The binder covers a surface of Chlorovirus phosphoglycerate mutase that combines loops rich in lysine and arginine with helices bearing histidine, tryptophan and isoleucine side chains. The binder is a 63-residue miniprotein that meets this surface with its third strand, a long acidic loop and its helix. All structures and outcomes here are computed, so every statement about binding is a prediction with no affinity measurement behind it.

Target sequence: MEILLIRHGEKYKSVLSEDGITRSKNMTEYFRHHRPSDVSMPTHVIAMKPRKKTSSTRCVDTVATFAKENNLPLYVIFTREEIKPLVRFIKSLPKHSVPLICWEHHWLVNIARELDVPVLNWNSTPMTLNVDTKVFNVLWKITPQLFESYNTFDVDNGYIGYYFHPLREKYCKVYLN

Starting binder sequence: MIRIEPFAKGSVLYFDVTREDDDGNEQSEQVFIDLDDEDDDYTLEDLIRDATALIKMALEYIK

Here is the predicted structure of the unmutated complex.
């Protein structure tokens, strides 16, 4: 299983800005024609569920066109804080799945930690470092092989798959989209 | 012993969560909420709900 994490697109107040709408519309072109060679095409799309009828749909709006254009299932099940049920759902998917998850940025780190991704310093990760700078073009790739390797004593083989990689660092792949 | 230390920096509300074991060793984790990224209808009840979830997750990480 290959897990892909993104933030919602650029926003103005509660909704996608013009740049955010453009990013959403271009996502199919990105994955079909500009995708890094070591990133797979998504097989499932998961977006954060708004808690109230008046709450922003910007996470859904970021990925909905992509899901529709590629005939992918779009899951809008869990609210922002329901990280444990989200991770259980991700782990319940078929083992060859490539879920693309769109969430609010300060919860993305918690999703990654709940997936047992080894990060040297969560406070220095691109999404954490960019709390004040508003970064919207980062894609994180996580492989489920890391979780199995942590439980097996085969540390070298466990780290062959993929780590979180801060922009300047060696632990995961960070991709601009 | 569990210590929760809230502080604000700009629009970001941080929580430093610390656990001290019986030997006095401390382990800490930081979680946060960026209030500028929240919806216009974000209430105190929403904040308490989110902060509670984040603090609980931080406590699990520092065992």
């Amino acid at each position: 299983m290959e897990i892909l994490l993104i933030r919602h697109g650029e926003k103005y107040k509660s909704v996608l800005s013009e740049d955010g709408i453009t990013r959403s519309k271009n996502m199919t072109e990105y994955f079909r024609h500009h995708r890094p060679s070591d990133v797979s095409m998504p097989t499932h799309v998961i977006a954060m569920k708004p808690r109230k009828k008046t709450s922003s749909t910007r996470c859904v709006d970021t990925v909905a066109t992509f899901a529709k254009e590629n005939n992918l299932p779009l899951y809008v099940i869990f609210t922002r804080e329901e990280i444990k049920p989200l991770v259980r759902f991700i782990k319940s998917l078929p083992k060859h799945s490539v879920p693309l998850i769109c969430w609010e940025h300060h919860w993305l780190v918690n999703i990654a930690r709940e997936l047992d991704v080894p990060v040297l310093n969560w406070n220095s990760t691109p999404m954490t470092l960019n709390v004040d700078t508003k970064v919207f073009n980062v894609l994180w790739k996580i492989t489920p092989q890391l979780f199995e390797s942590y439980n097996t004593f085969d540390v070298d083989n466990g780290y062959i798959g993929y780590y979180f990689h801060p922009l300047r660092e060696k632990y995961c792949k960070v991709y601009l989209n | 012993m569990i210590r929760i230390e809230p502080f604000a920096k700009g629009s970001v509300l941080y929580f430093d969560v610390t656990r001290e074991d019986d030997d006095g060793n401390e382990q800490s984790e930081q979680v946060f909420i960026d209030l500028d990224d929240e919806d216009d209808d974000y209430t105190l009840e929403d904040l308490i709900r989110d902060a509670t979830a984040l603090i609980k997750m931080a406590l699990e990480y520092i065992k």

Each candidate carries one or two binder substitutions and is compared with the baseline, the best design up to that point.

## Candidate 1: M57E

M57E, in the binder's helix, is computed to be unfavorable. The methionine rests against target Ile83 and Asn110, whereas the glutamate variant yields no reliable model of the complex. A carboxylate is probably a poor replacement for nonpolar contact here, and the starting design remains the baseline.

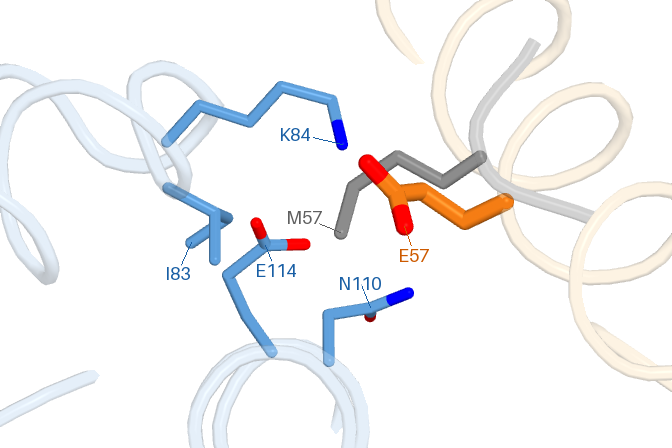
M57E beside target Ile83, Lys84, Asn110 and Glu114, with the old side chain gray, the new one orange and target residues blue. The close-ups each come from a single predicted structure, whose polar contacts are dashed; the discussion ignores those that don't recur across predictions.

## Candidate 2: D36Y

The loop substitution D36Y has essentially no predicted effect and is not kept. Both residues form a backbone hydrogen bond with target Lys11. Tyrosine also leans on that lysine, but binder Asp37 loses contact with target His105.

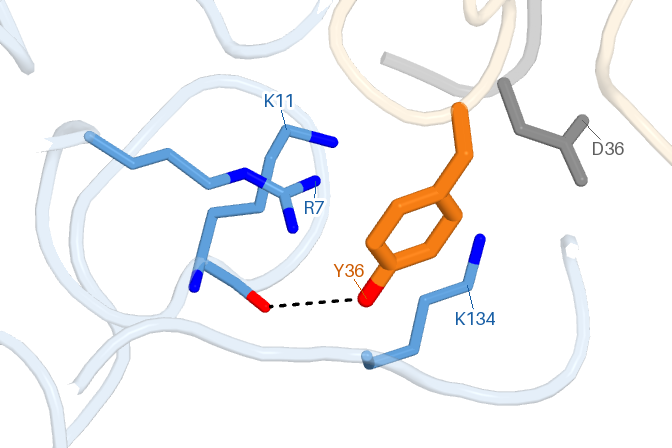
D36Y with target Arg7, Lys11 and Lys134.

## Candidate 3: T43D

T43D, later in the loop, is predicted to stabilize the complex. Threonine only grazes target Lys52, while aspartate forms a salt bridge with it. This charge pairing likely explains the gain, although the loop also rearranges, with binder Asp37 losing its links to target Arg7 and Arg58. The candidate becomes the baseline.

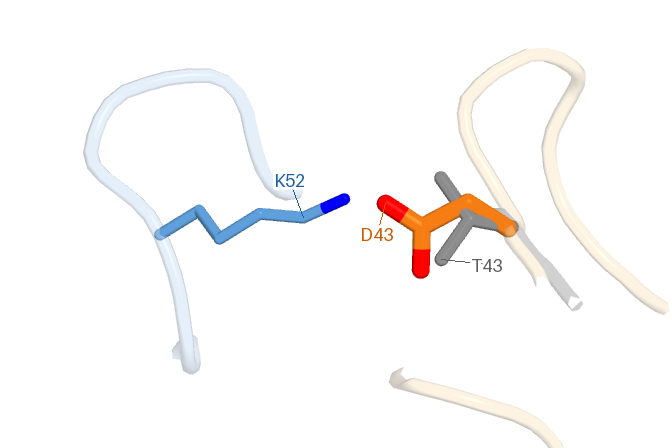
T43D with target Lys52.

## Candidate 4: E38K and Y61M

With E38K in the loop and Y61M near the helix's end, predicted binding is much weaker. Binder Glu38 forms a salt bridge with target Arg80; lysine instead puts a positive charge beside that arginine, despite reaching target Glu104 and His106. Methionine at 61 still touches target Arg113, as tyrosine does. Repulsion from Arg80 is a plausible cause, but the two effects cannot be separated. Both substitutions are discarded.

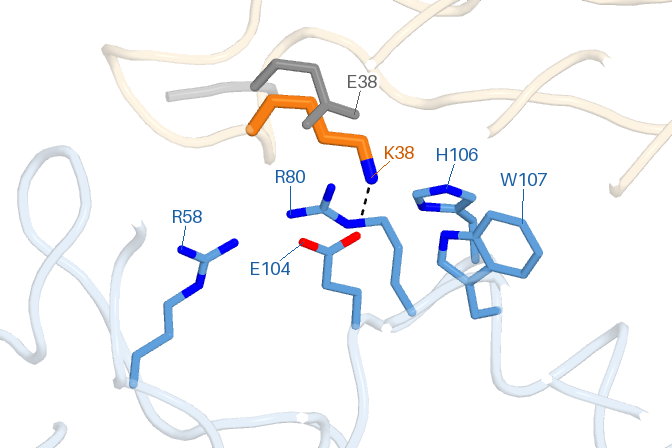
E38K with target Arg58, Arg80, Glu104, His106 and Trp107.

## Candidate 5: Y42F

Y42F performs on a par with the baseline in silico and is set aside. Either ring at this loop position only brushes the target near Arg80, suggesting that the hydroxyl contributes little.

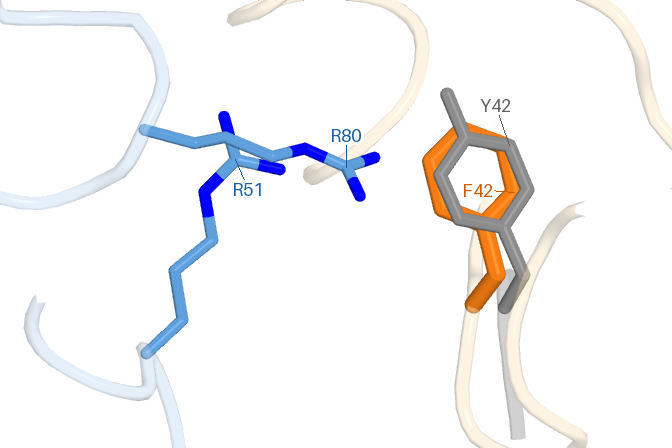
Y42F with target Arg51 and Arg80.

## Candidate 6: D39Y

For D39Y, the predicted effect is negative. The loop aspartate touches target Ser14 and forms a salt bridge with Arg58, whereas tyrosine makes no lasting contact. Neighboring binder Asp37 gains salt bridges, but these apparently do not compensate, and Asp39 stays.

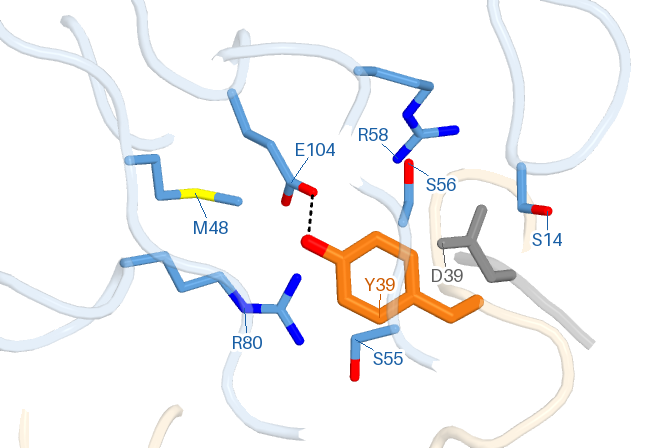
D39Y with target Ser14, Ser55, Ser56 and Arg58.

## Candidate 7: E29D and E38Q

Combining E29D in the third strand with E38Q in the loop outperforms the baseline in silico. The shorter acid at 29 preserves the salt bridge to target Arg113, and glutamine at 38 replaces the salt bridge to target Arg80 with a hydrogen bond. Binder Asp37 now pairs with target Lys11, and binder Asp34 gains a backbone hydrogen bond with target His106.

Removing one charge from a crowded acidic loop may help it settle, though neither substitution can be credited alone. Both are carried forward.

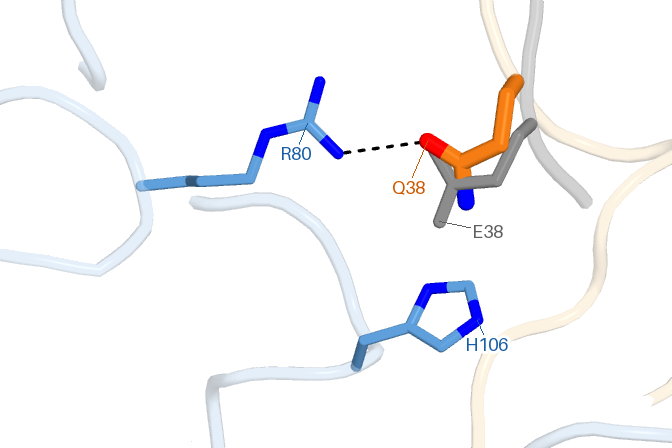
E38Q with target Arg80 and His106.

## Candidate 8: S28D

Predicted binding is about the same with S28D. Neither residue at this third-strand position engages the target consistently, so the added charge has no evident partner. The baseline stands.

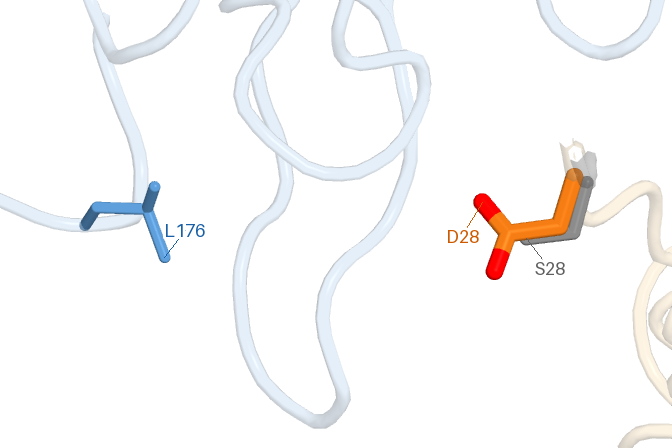
S28D with target Leu176.

## Candidate 9: D50V

D50V is predicted to destabilize the complex severely. From the helix, binder Asp50 forms salt bridges with both target Arg51 and Arg80 and lies against Trp107. With valine, no dependable binding arrangement emerges. Valine cannot balance either arginine, and its branched side chain is less suited to a helix; both factors may contribute. Aspartate is retained.

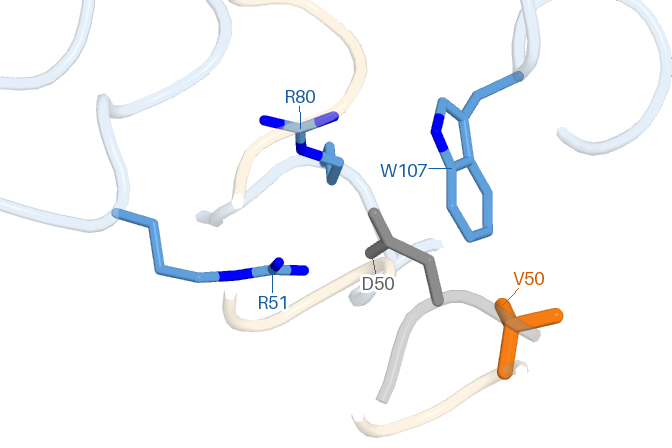
D50V, laid onto the earlier design's pose, with target Arg51, Arg80 and Trp107.

## Candidate 10: D41P

The D41P candidate underperforms in silico and is dropped. The loop aspartate hydrogen-bonds with target Lys52, Thr54 and Ser55, using both backbone and side chain. Proline lacks a backbone NH and a polar side chain, and only skims Lys52 and Thr54. Losing this network probably accounts for the decline.

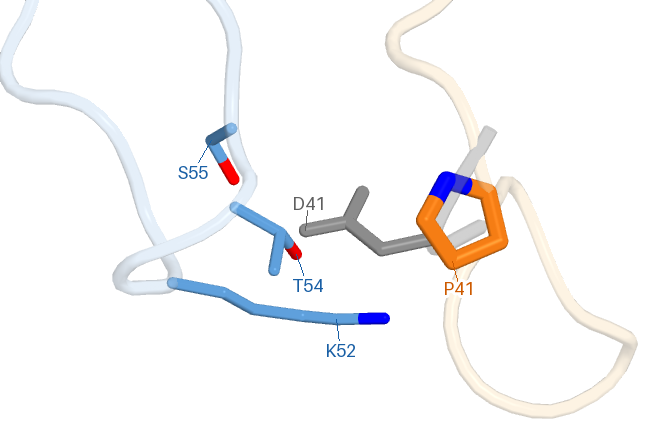
D41P with target Lys52, Thr54 and Ser55.

## Candidate 11: D16N and M57F

D16N, in the second strand, together with M57F is computed to be favorable. Neither residue at 16 has a persistent target contact. Phenylalanine at 57 keeps the methionine's contacts with target Ile83, Trp107 and Asn110 and adds Lys84, while binder Phe32 gains contact with target Val131. A broad ring covering this patch is the likelier source of improvement, although it is not tested alone. Both substitutions enter the baseline.

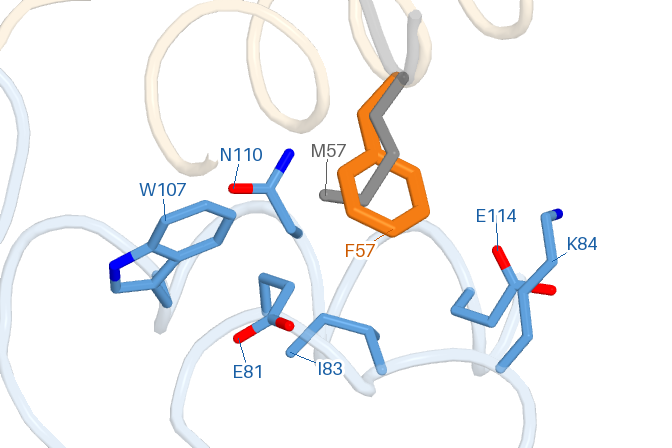
M57F with target Ile83, Lys84, Trp107 and Asn110.

## Candidate 12: D43F and F57I

The predicted effect of D43F with F57I is strongly negative. Phenylalanine at 43 gives up the salt bridge to target Lys52. Isoleucine at 57 still meets target Ile83 and Asn110 but no longer reaches Lys84 or Trp107. Either loss could matter, and neither substitution is kept.

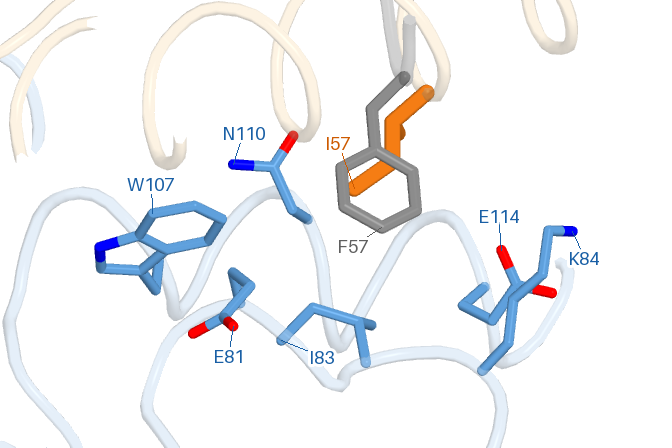
F57I with target Ile83, Lys84, Trp107 and Asn110.

## Candidate 13: V12T and L54M

V12T with L54M is computed to be roughly neutral, leaving the baseline in place. Position 12, in the second strand, has no regular target contact before or after. In the helix, methionine at 54 keeps the leucine's contact with target Trp107 and extends to His106, without evident benefit.

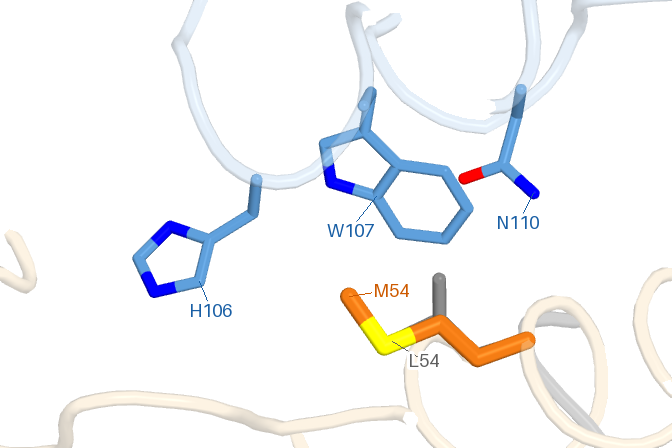
L54M with target His106, Trp107 and Asn110.

## Candidate 14: R49H and F57L

R49H and F57L, both in the helix, underperform by a wide margin in silico and are discarded. Histidine at 49 reduces the salt bridge with target Glu81 to a hydrogen bond and loses the bond to Thr79. Leucine at 57, like isoleucine, misses target Lys84 and Trp107. The recurrence suggests that branched aliphatic residues cover this patch poorly, although each is tested alongside another potentially costly change.

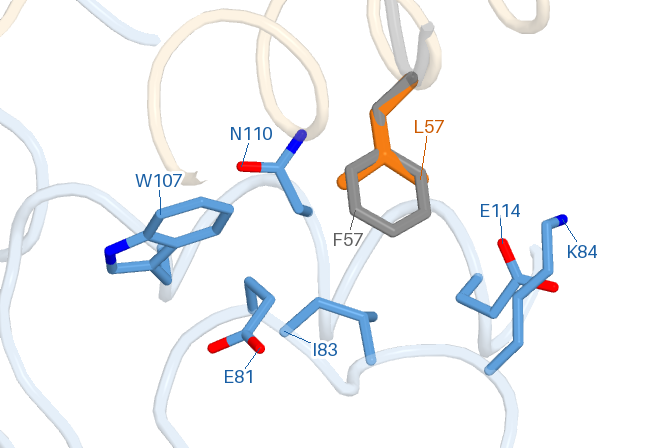
F57L with target Ile83, Lys84, Trp107 and Asn110.

## Candidate 15: E60D and Y61F

E60D and Y61F leave predicted stability largely unchanged and are not adopted. The shorter acid at 60 loses the salt bridge to target Lys84 but also escapes the nearby negative charge of Glu114. Phenylalanine at 61 stays against target Arg113 and exchanges the tyrosine's contacts with Val119, including a hydrogen bond, for Pro118 and Leu120. These trades may cancel.

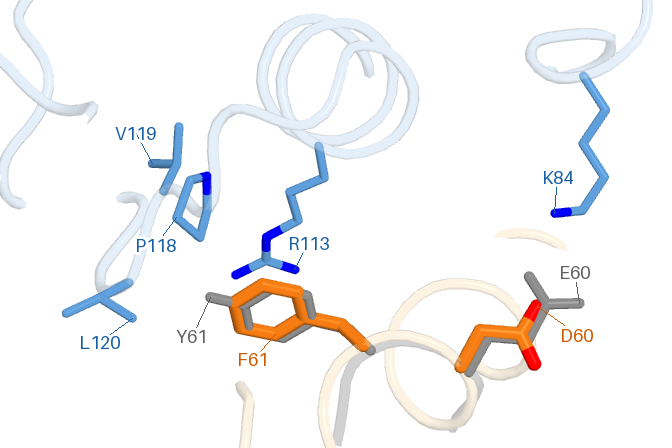
E60D and Y61F with target Lys84, Arg113, Pro118, Val119 and Leu120.

## Candidate 16: D46K and L54T

Predicted binding is far weaker with the helix substitutions D46K and L54T. In the baseline, binder Asp46 pairs with target Arg51 and Lys52, and binder Leu54 rests on target Trp107. The variant gives no trustworthy model of the complex. Charge reversal beside two basic residues and a smaller, more polar neighbor for the tryptophan are both plausible causes. Neither substitution is retained.

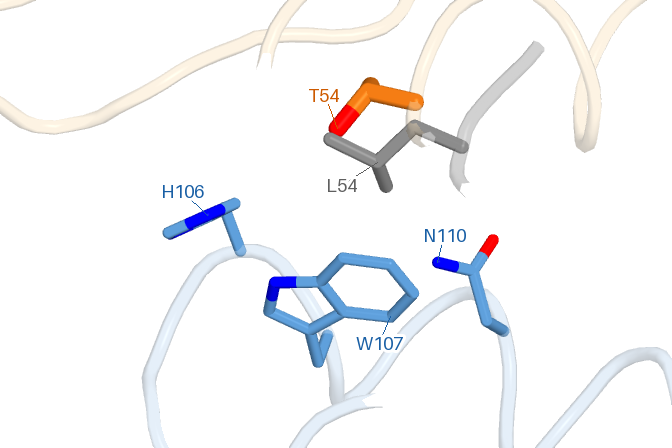
L54T with target His106, Trp107 and Asn110.

## Candidate 17: F32Y and Y61F

F32Y with Y61F roughly matches the baseline in silico and does not replace it. In the third strand, tyrosine at 32 keeps target His106 and Val131 as neighbors and adds Trp122. Phenylalanine at 61 again trades target Val119 for Pro118 and Leu120. Both sites appear to accept either ring.

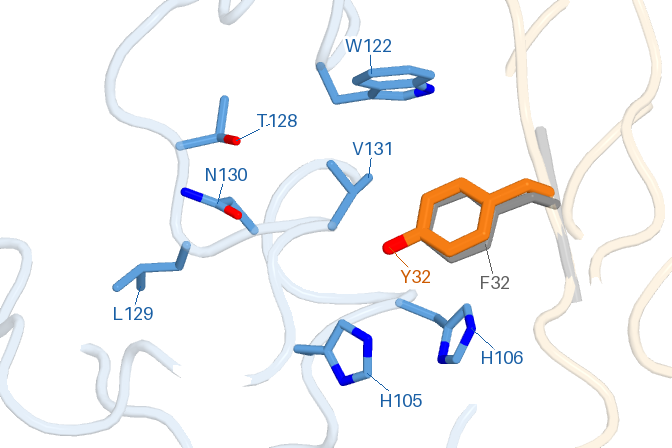
F32Y with target His106, Trp122 and Val131.

## Candidate 18: Q27K

No appreciable change is predicted for Q27K, and glutamine stays. Neither side chain at this third-strand position holds a contact with the target, which probably explains the indifference to charge.

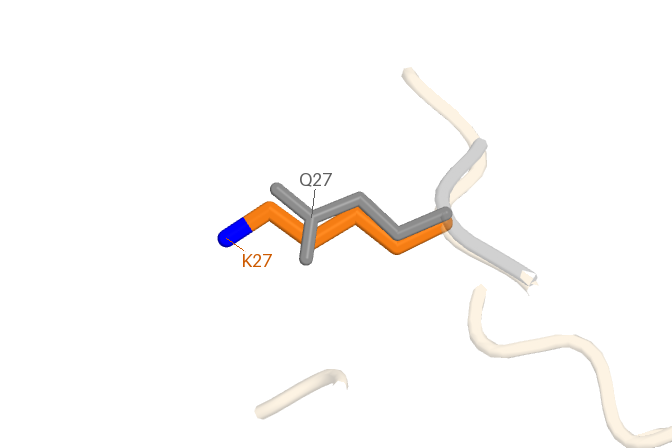
Q27K, with no target residue close enough to be drawn.

## Candidate 19: D43E and L54M

For D43E with L54M, the predicted effect is negligible, and the pair is not kept. Glutamate maintains the salt bridge to target Lys52, while methionine again touches target His106 and Trp107. Charge seems to matter more than side-chain length at 43.

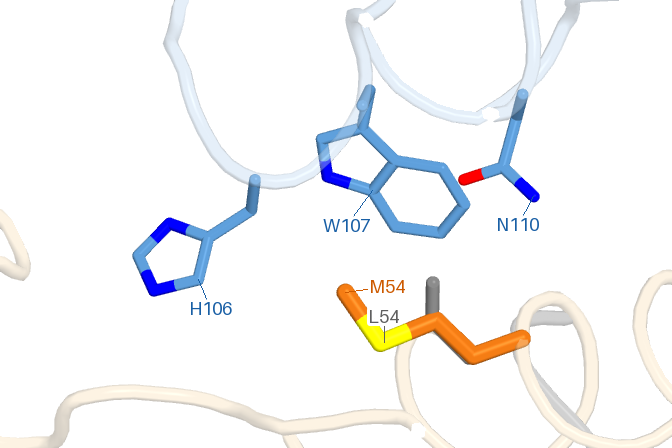
L54M with target His106, Trp107 and Asn110.

## The final design and the target's preferences

The best design overall is candidate 11, which carries D16N, E29D, E38Q, T43D and M57F. Its predicted binding is much stronger than that of the starting design, and its interface is modelled with confidence.

Final binder sequence: MIRIEPFAKGSVLYFNVTREDDDGNEQSDQVFIDLDDQDDDYDLEDLIRDATALIKFALEYIK

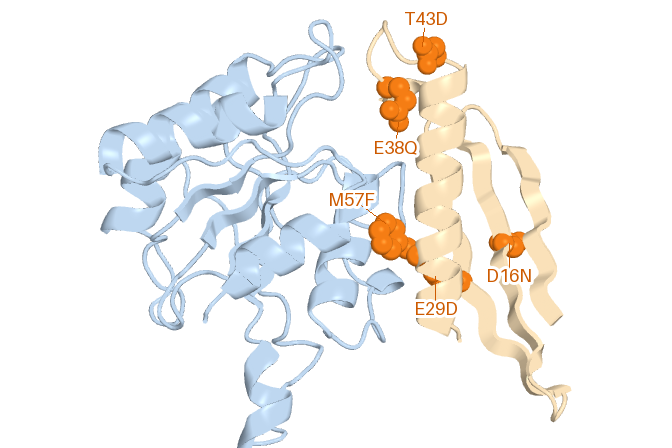
The final complex, with the target pale blue, the binder pale orange and side chains that differ from the start as orange spheres.

The predictions favor acidic binder residues facing the target's basic ones: Asp50 at Arg51 and Arg80, Asp46 at Arg51 and Lys52, either acid at 43 beside Lys52, and Asp39 at Arg58. Binder Asp41 adds hydrogen bonds to target Thr54 and Ser55, and an acid at 29 pairs with target Arg113. Acidity is not required everywhere, since neutral glutamine serves at 38 and binder Arg49 pairs with target Glu81.

Around target Ile83 and Trp107, the models favor nonpolar coverage, with phenylalanine at binder position 57 and leucine or methionine at 54. Either phenylalanine or tyrosine fits at 32 and 61.

The clearest changes to avoid, according to the predictions, are valine at 50, tyrosine at 39, proline at 41 and glutamate at 57. On the less certain evidence of paired substitutions, they also disfavor lysine at 38 or 46, phenylalanine at 43, histidine at 49, threonine at 54, leucine or isoleucine at 57, and methionine at 61.